The target is an SMI1/KNR4 family protein from Actinomycetes.

Target sequence: MPSQHHPTGSSDDQLSIIDELTALPFPQQEGDRPGTNGGLSGPGYHLAVLRRSRDFWDDRSEEIVEAAEKELEADRDVLAAALTGRWGTPATVDLWPYLGFDDPDPDRTAPEPLGYLCNVAGSMQVWRLPSCDRWLALAVGQADPELPFELIAAVGEASSLPQ

Starting minibinder sequence: SFLERNKNRYRMIAKFFGMMQGVHIPTRELEEILEEAMRQTRREVSEGDPVGQDVRIKEVLFEFVREYARRARQ

Modelled complex:
Amino acid sequence: MPSQHHPTGSSDDQLSIIDELTALPFPQQEGDRPGTNGGLSGPGYHLAVLRRSRDFWDDRSEEIVEAAEKELEADRDVLAAALTGRWGTPATVDLWPYLGFDDPDPDRTAPEPLGYLCNVAGSMQVWRLPSCDRWLALAVGQADPELPFELIAAVGEASSLPQ
Amino acid sequence: SFLERNKNRYRMIAKFFGMMQGVHIPTRELEEILEEAMRQTRREVSEGDPVGQDVRIKEVLFEFVREYARRARQ
Repeated sequence: MPSQHHPTGSSDDQLSIIDELTALPFPQQEGDRPGTNGGLSGPGYHLAVLRRSRDFWDDRSEEIVEAAEKELEADRDVLAAALTGRWGTPATVDLWPYLGFDDPDPDRTAPEPLGYLCNVAGSMQVWRLPSCDRWLALAVGQADPELPFELIAAVGEASSLPQ
Repeated sequence: SFLERNKNRYRMIAKFFGMMQGVHIPTRELEEILEEAMRQTRREVSEGDPVGQDVRIKEVLFEFVREYARRARQ
């Protein structure tokens, strides 16, 4: 069977990355993680891109953009079903409140990873891990209109989410 | 500059304002709204006043998105 027809970043591969991230100690300083999947970690968080869409340098018609986003949302939903089987139903967390649109101090930023996530995505699905004081989130986001959409996994400490 | 460093945040704020108006703003039109809001804010508020720029661009974005939504309903 030709393996060249499978999409990169299969759900089994993505689950393996998530398992690694949820177990990985948080570093003392922000920095890039070593490895083939580029990512950022810092005190109390990890970020990883699990899959990217096409880019939009040459064509940003609404149909093309929406199709690409929906494709990644479908990938997210498959992954989310697997995580729900492991960890239970996620909460949907709106990221809009972390944008600071009502805050008179524009230099006040949300603690990471929420500061990054709110700039690229409107919401995320969050699982609280049953065996530790961490959470894992999935989001589909885009940093710039010409850039690919990204399926993002984030790990944080339980204290970094408001309850 | 302050506005450019925060451009992604203002884009997300504009999207949120569109959601509040019950409309989806296509990518091209959202970028046009954002760029014009940045230009107007730079004309009206000094680069040395980032607090004033932040307040002003949020007001401009809300106004531009509301006007977009009004036209889209017609």

Every structure and binding outcome described here is a computed prediction, and none has been measured.

The first mutant of the binder carries threonine in place of Arg9, arginine in place of His24 and tyrosine in place of Glu31. Arg9, in helix 1, lies against target Leu99 and hydrogen-bonds to its backbone, while its own backbone bonds to target Asn119. His24, in a loop, bonds to target Glu62, and Glu31, in helix 2, rests on target Pro145. Computed binding goes down sharply, and the starting design remains the incumbent. No reliable complex emerges, and the loss cannot be assigned to one substitution.

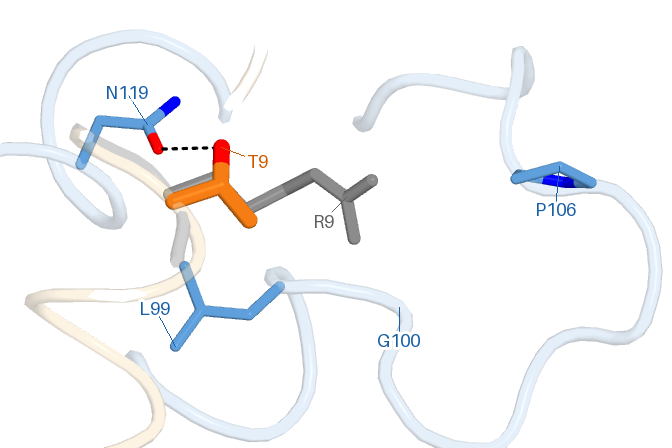
Threonine in place of binder Arg9, with the old side chain gray, the new one orange and target Leu99, Gly100, Pro106 and Asn119 blue. In every panel, a dashed line is a polar contact in that particular model; the text goes by what most predictions agree on, which may be fewer bonds.

Alanine in place of Glu31 shortens the helix 2 side chain that meets target Pro145. This mutant is a poorer predicted binder. Ala31 makes no lasting contact, probably because a methyl group cannot reach the proline ring.

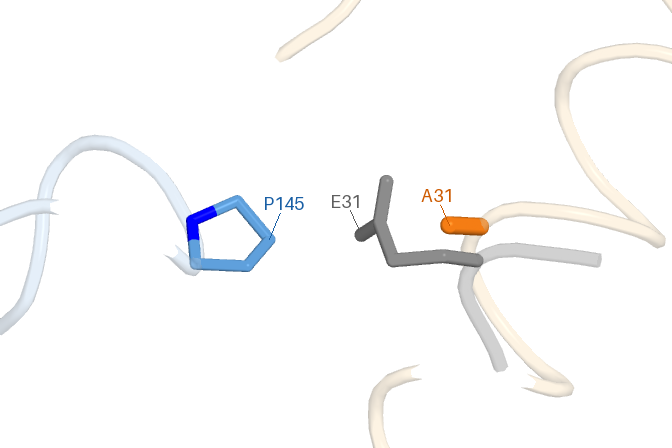
Alanine in place of binder Glu31, with target Pro145.

Glutamate in place of His24, methionine in place of Thr27 and phenylalanine in place of Glu31 alter two residues bonded to target Glu62 (Thr27 through its backbone) and one touching target Pro145. Predicted binding is about the same, so the incumbent stays. Glu24 has no stable partner, Met27 grazes target Gln142 and Phe31 covers Pro145. Binder Arg11 leaves that proline to bond to the backbone of target Gln142 and Ala143, which may offset the lost bonds.

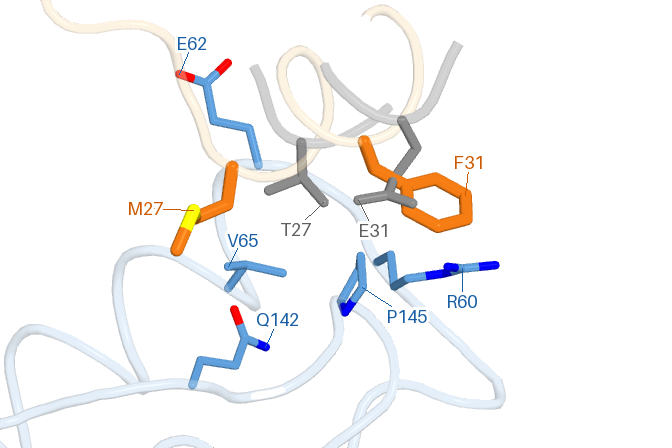
Phenylalanine in place of binder Glu31 and methionine in place of Thr27, with target Glu62, Gln142 and Pro145.

The next mutant has methionine in place of Phe2, lysine in place of Arg9 and proline in place of Phe16, all in helix 1. Phe2 touches target Pro106, Arg9 holds target Leu99, and Phe16 lies against target Trp96 and Phe101. It is predicted to bind far worse and has no dependable pose. Proline plausibly disrupts the helix while removing an aromatic contact, although its effect is not isolated.

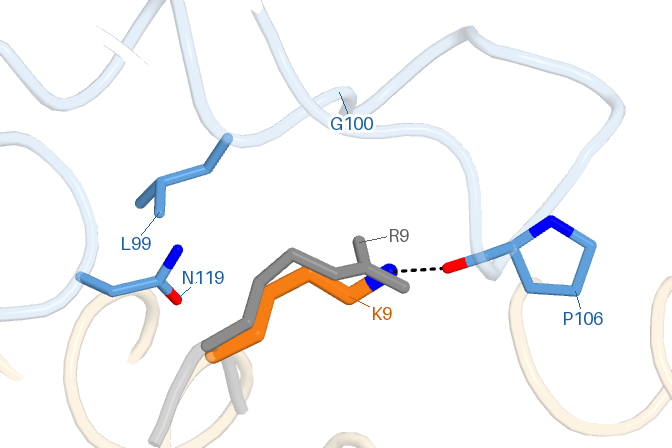
Lysine in place of binder Arg9, with target Leu99 and Asn119.

Alanine in place of Asn8 removes a helix 1 amide that bonds to the backbone of target Ala143. The mutant is a far better predicted binder and becomes the incumbent. Ala8 only brushes target Asn119 and Ala143, but binder Arg11 now bonds to the Ala143 backbone and binder Thr27 settles on target Pro145. A small, helix-favoring residue may let its neighbors fit better, outweighing the bond it gives up.

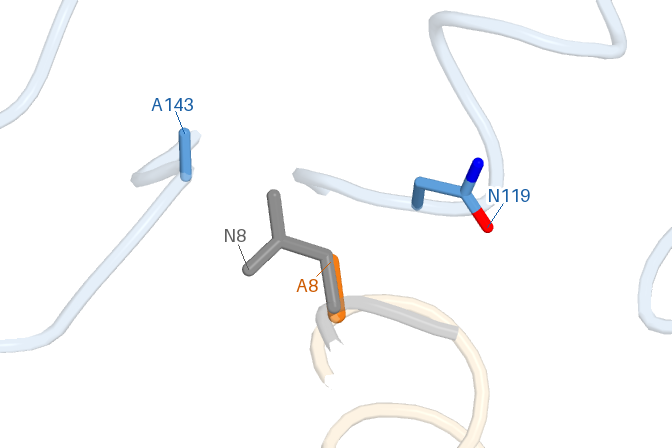
Alanine in place of binder Asn8, with target Asn119 and Ala143.

Leucine in place of Arg11 changes the helix 1 residue that now engages both Ala143 and Pro145 of the target. Computed binding falls steeply, and the binder cannot be placed with confidence. Leucine is shorter and its side chain donates no hydrogen bond, which probably costs the link to Ala143.

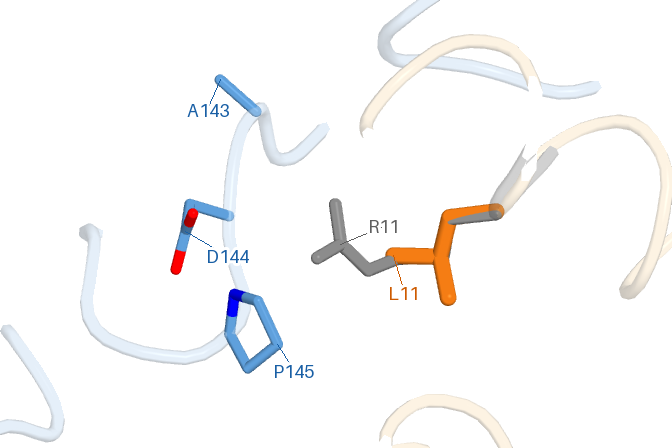
Leucine in place of binder Arg11, laid onto the earlier pose, with target Ala143, Asp144 and Pro145.

Tyrosine in place of Phe16 adds a hydroxyl to the ring that meets target Trp96 and Phe101. This is a much poorer predicted binder, without a reliable pose. The contacts do not explain so large a loss from so small a change.

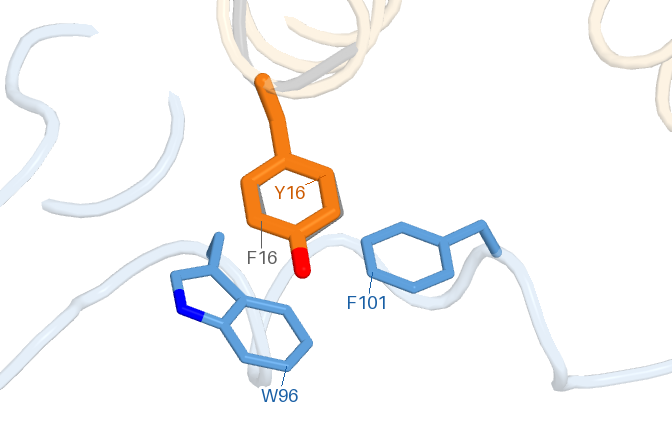
Tyrosine in place of binder Phe16, laid onto the earlier pose, with target Trp96 and Phe101.

In helix 3, aspartate in place of Val51 changes a side chain resting on target Pro106. The mutant is predicted to bind far worse, and its placement is uncertain. A carboxylate is likely costly to desolvate against a nonpolar ring.

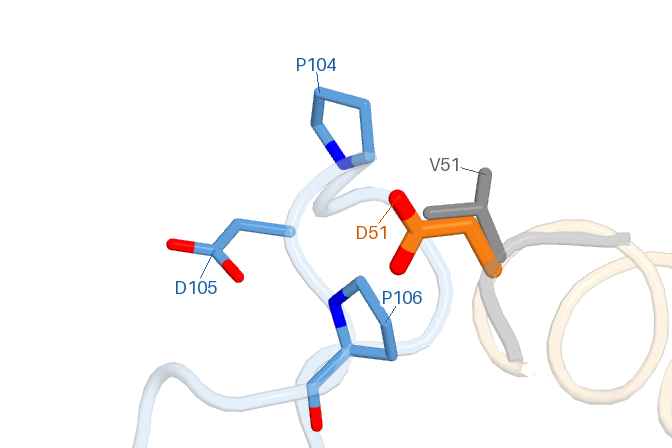
Aspartate in place of binder Val51, laid onto the earlier pose, with target Pro104, Asp105 and Pro106.

Serine in place of Arg9 puts a small polar group where arginine lies along target Leu99 and bonds to its backbone. Computed binding goes down greatly, with no convincing complex. Serine is presumably too short for either interaction.

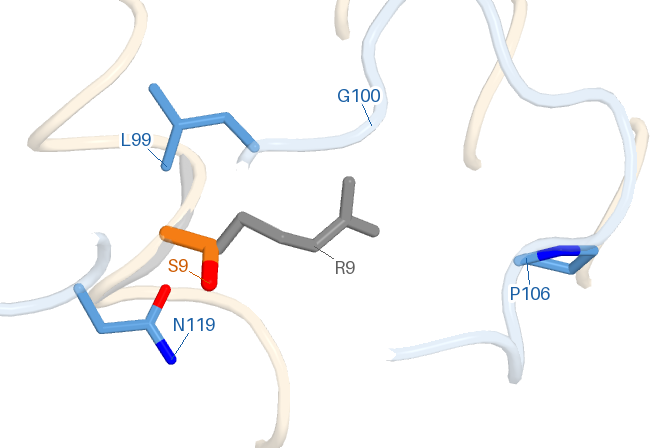
Serine in place of binder Arg9, laid onto the earlier pose, with target Leu99 and Gly100.

Tryptophan in place of Arg9 brings a large aromatic group to the same Leu99 contact. It is a far poorer predicted binder, also lacking a settled pose. Bulk alone apparently cannot replace a flexible chain with a charged tip.

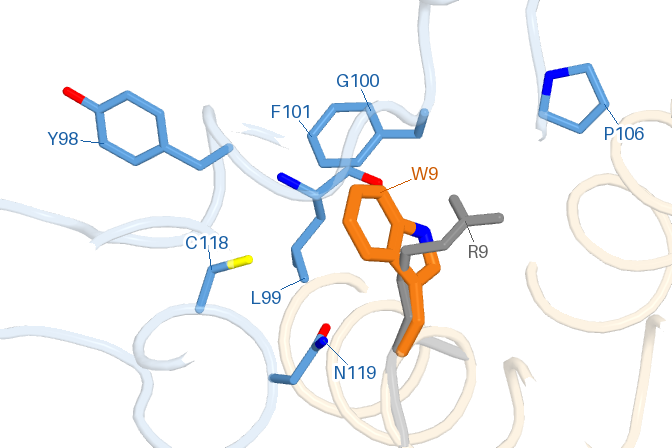
Tryptophan in place of binder Arg9, laid onto the earlier pose, with target Leu99, Phe101 and Asn119.

Asparagine in place of Arg9 offers an amide to the target's Leu99 backbone. Predicted binding is again much worse and the pose unresolved. Together, these substitutions suggest that the position needs arginine's combination of reach, charge and hydrogen bonding.

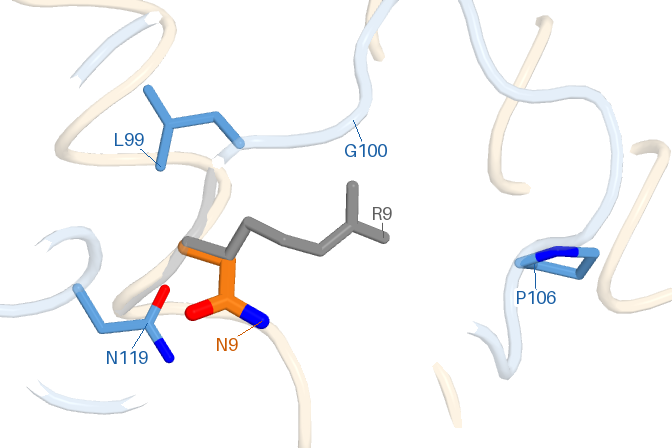
Asparagine in place of binder Arg9, laid onto the earlier pose, with target Leu99 and Gly100.

Methionine in place of Arg11 keeps a long, flexible chain at the contact with target Ala143 and Pro145. Computed binding drops heavily, leaving no trustworthy complex. As with leucine, the missing guanidinium group is the likely cause.

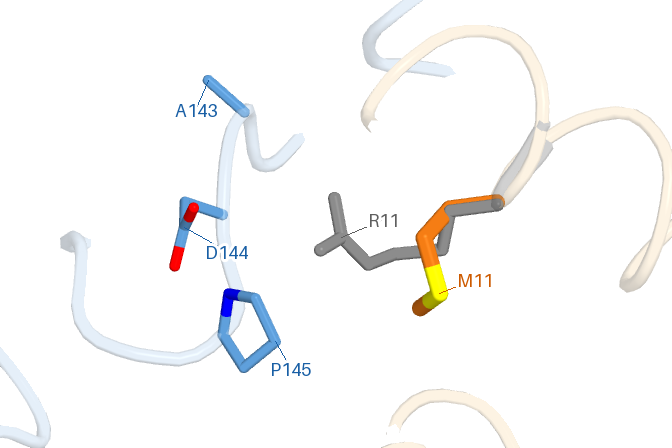
Methionine in place of binder Arg11, laid onto the earlier pose, with target Ala143, Asp144 and Pro145.

Another mutant combines methionine in place of Phe2, tyrosine in place of Phe16 and glutamate in place of Arg66. Phe2 touches target Pro106 and Phe16 the target's Trp96 and Phe101, whereas Arg66, in helix 3, has no regular target partner. The mutant is predicted to bind better, and all three substitutions are carried forward. Met2 and Tyr16 keep their predecessors' partners, Glu66 stays free of the target, and binder Val51 leaves Pro106. These contacts do not explain the gain, but since tyrosine alone was strongly unfavorable, its effect seems to depend on the accompanying changes.

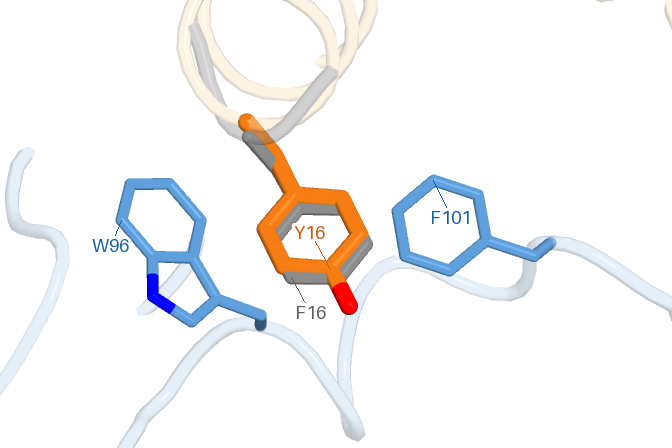
Tyrosine in place of binder Phe16, with target Trp96 and Phe101.

Valine in place of Tyr16 sets a small branched residue at the contact with target Trp96 and Phe101. The result is a poorer predicted binder. Val16 reaches only Phe101, binder Met12 and Met19 also lose Trp96, and binder Thr27 loses its bond to target Glu62, although binder Lys58 gains contact with Phe101. A ring at position 16 probably organizes the packing around Trp96.

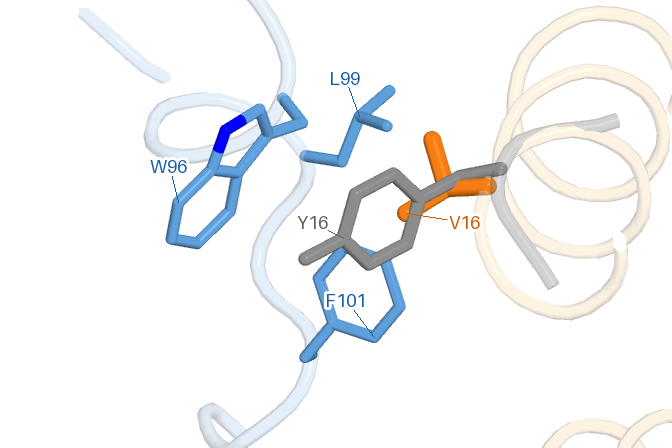
Valine in place of binder Tyr16, with target Trp96, Leu99 and Phe101.

Tyrosine in place of Met19 changes another helix 1 neighbor of target Trp96. Computed binding is essentially unchanged, and the incumbent is retained. Tyr19 makes no persistent contact and binder Arg11 loses its bond to target Ala143, so neither that bond nor the Met19 contact appears indispensable here.

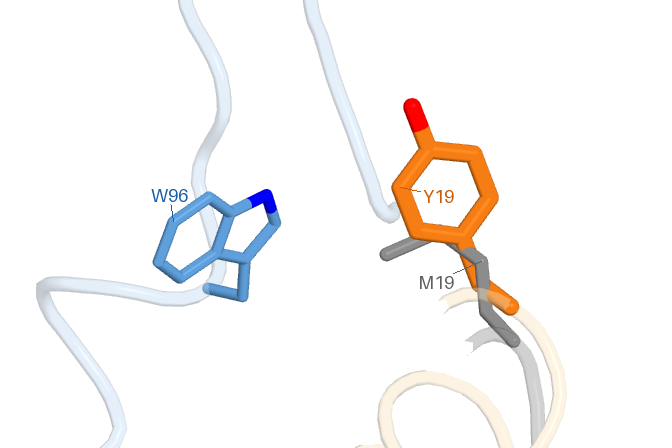
Tyrosine in place of binder Met19, with target Trp96.

Asparagine in place of Asp54 neutralizes a helix 3 residue lying against target Pro106. Computed binding goes up, making this mutant the incumbent. Asn54 keeps the proline contact and bonds to the backbone of target Asp103 and Pro104. Binder Lys58 gains packing against target Phe101, while binder Arg9 loses its bond to target Leu99. The amide can donate hydrogen bonds that aspartate cannot, and it probably also relieves repulsion from this acidic loop.

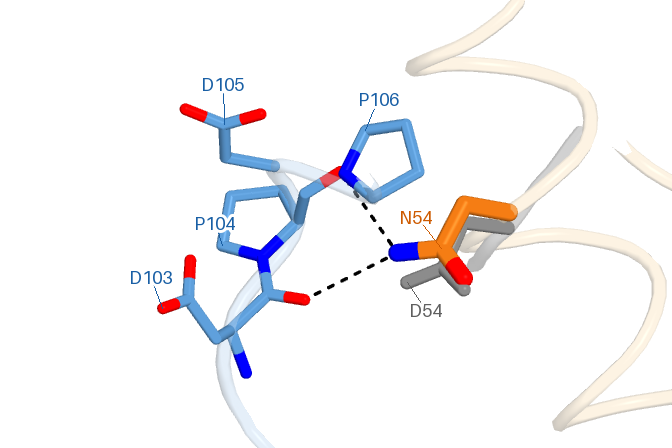
Asparagine in place of binder Asp54, with target Asp103, Pro104, Asp105 and Pro106.

Methionine in place of Arg11 is next combined with glutamine in place of Glu31 and leucine in place of Pro50. Arg11 bonds to target Ala143 and shares target Pro145 with Glu31, while Pro50, in helix 3, skims target Pro106. The mutant is predicted to bind far worse, with no well-defined complex. Losing Arg11 could suffice, given the earlier result for methionine alone.

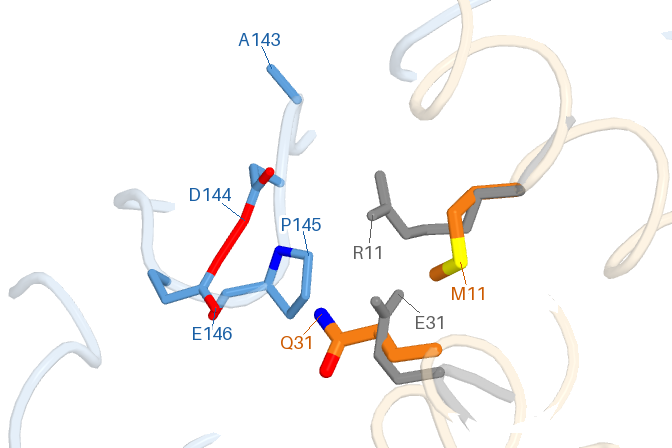
Methionine in place of binder Arg11 and glutamine in place of Glu31, laid onto the earlier pose, with target Ala143 and Pro145.

Phenylalanine in place of Arg9 comes with phenylalanine in place of Tyr16 and tyrosine in place of Glu31. Arg9 now touches target Leu99 and bonds to the backbone of target Pro106, Tyr16 meets the target's aromatic pair, and Glu31 its Pro145. This is a much poorer predicted binder that cannot be positioned reliably. The single substitutions at position 9 make the loss of arginine the likeliest cause.

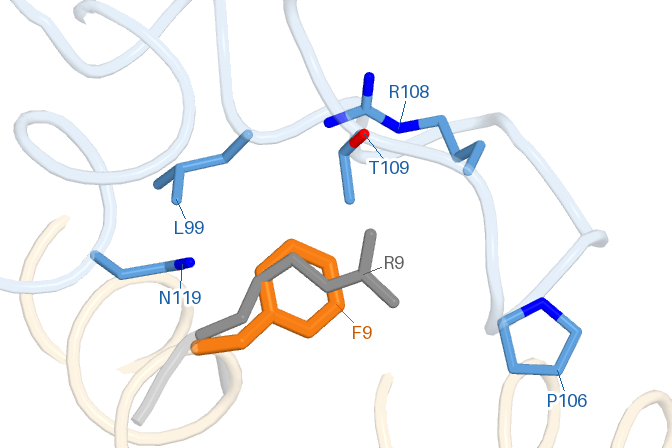
Phenylalanine in place of binder Arg9, with target Leu99, Pro106 and Asn119.

Phenylalanine in place of Tyr16, at the same aromatic pair, is also joined with lysine in place of Thr27 and leucine in place of Lys58. Thr27 lightly contacts target Glu62 and Pro145, while Lys58, in helix 3, lies on target Phe101 and bonds to the backbone of target Gly100 and Asp103. Predicted binding stays about level, and the incumbent stands. Phe16 keeps both aromatic partners, Lys27 meets target Val65 and Leu58 retains Phe101, while binder Arg9 shifts its bond from Pro106 back to Leu99. The new packing may compensate for the bonds lost with Lys58.

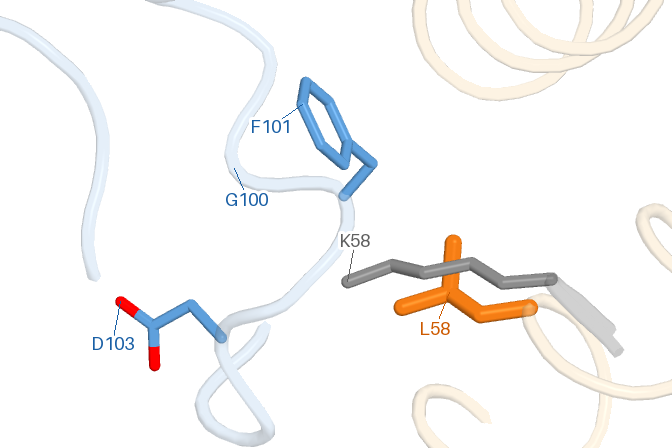
Leucine in place of binder Lys58, with target Gly100, Phe101 and Asp103.

The best design overall has methionine in place of Phe2, alanine in place of Asn8, tyrosine in place of Phe16, asparagine in place of Asp54 and glutamate in place of Arg66. It is a far better predicted binder than the starting design, with a confidently modelled interface.

Final sequence: SMLERNKARYRMIAKYFGMMQGVHIPTRELEEILEEAMRQTRREVSEGDPVGQNVRIKEVLFEFVEEYARRARQ

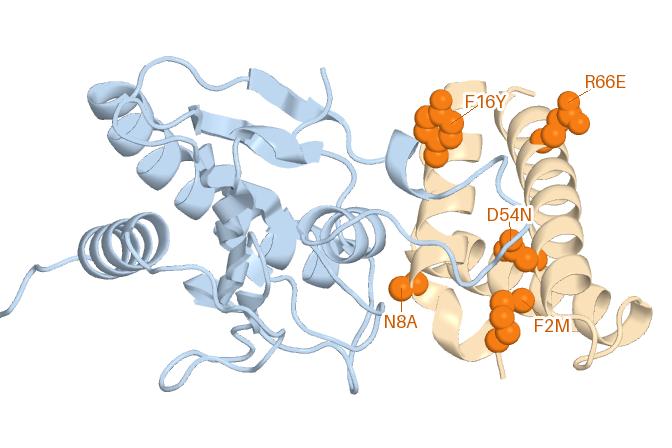
The final complex, with the target pale blue, the binder pale orange and side chains that differ from the start as orange spheres.

The predictions favor a binder whose first helix covers the target's hydrophobic patch of Trp96, Leu99 and Phe101 with Met12, Ile13 and an aromatic residue at position 16, supported by Lys15, Phe17 and Met19. Whether phenylalanine or tyrosine suits position 16 depends on the surrounding sequence. They favor alanine at position 8 and arginine at both 9 and 11, the former reaching target Leu99 and Pro106 and the latter target Ala143 and Pro145. Binder position 31 appears to need enough length to reach Pro145 as well.

Along the target's acidic, proline-rich loop from Asp103 to Pro106, the predictions favor nonpolar residues at binder positions 2, 51 and 55 and a neutral hydrogen-bond donor at 54. Binder positions 19, 24, 27 and 58 tolerate change in the mutants examined. The predictions argue against replacing Arg9 or Arg11, removing the ring at 16, trimming 31 to alanine, or placing aspartate at 51 or 54.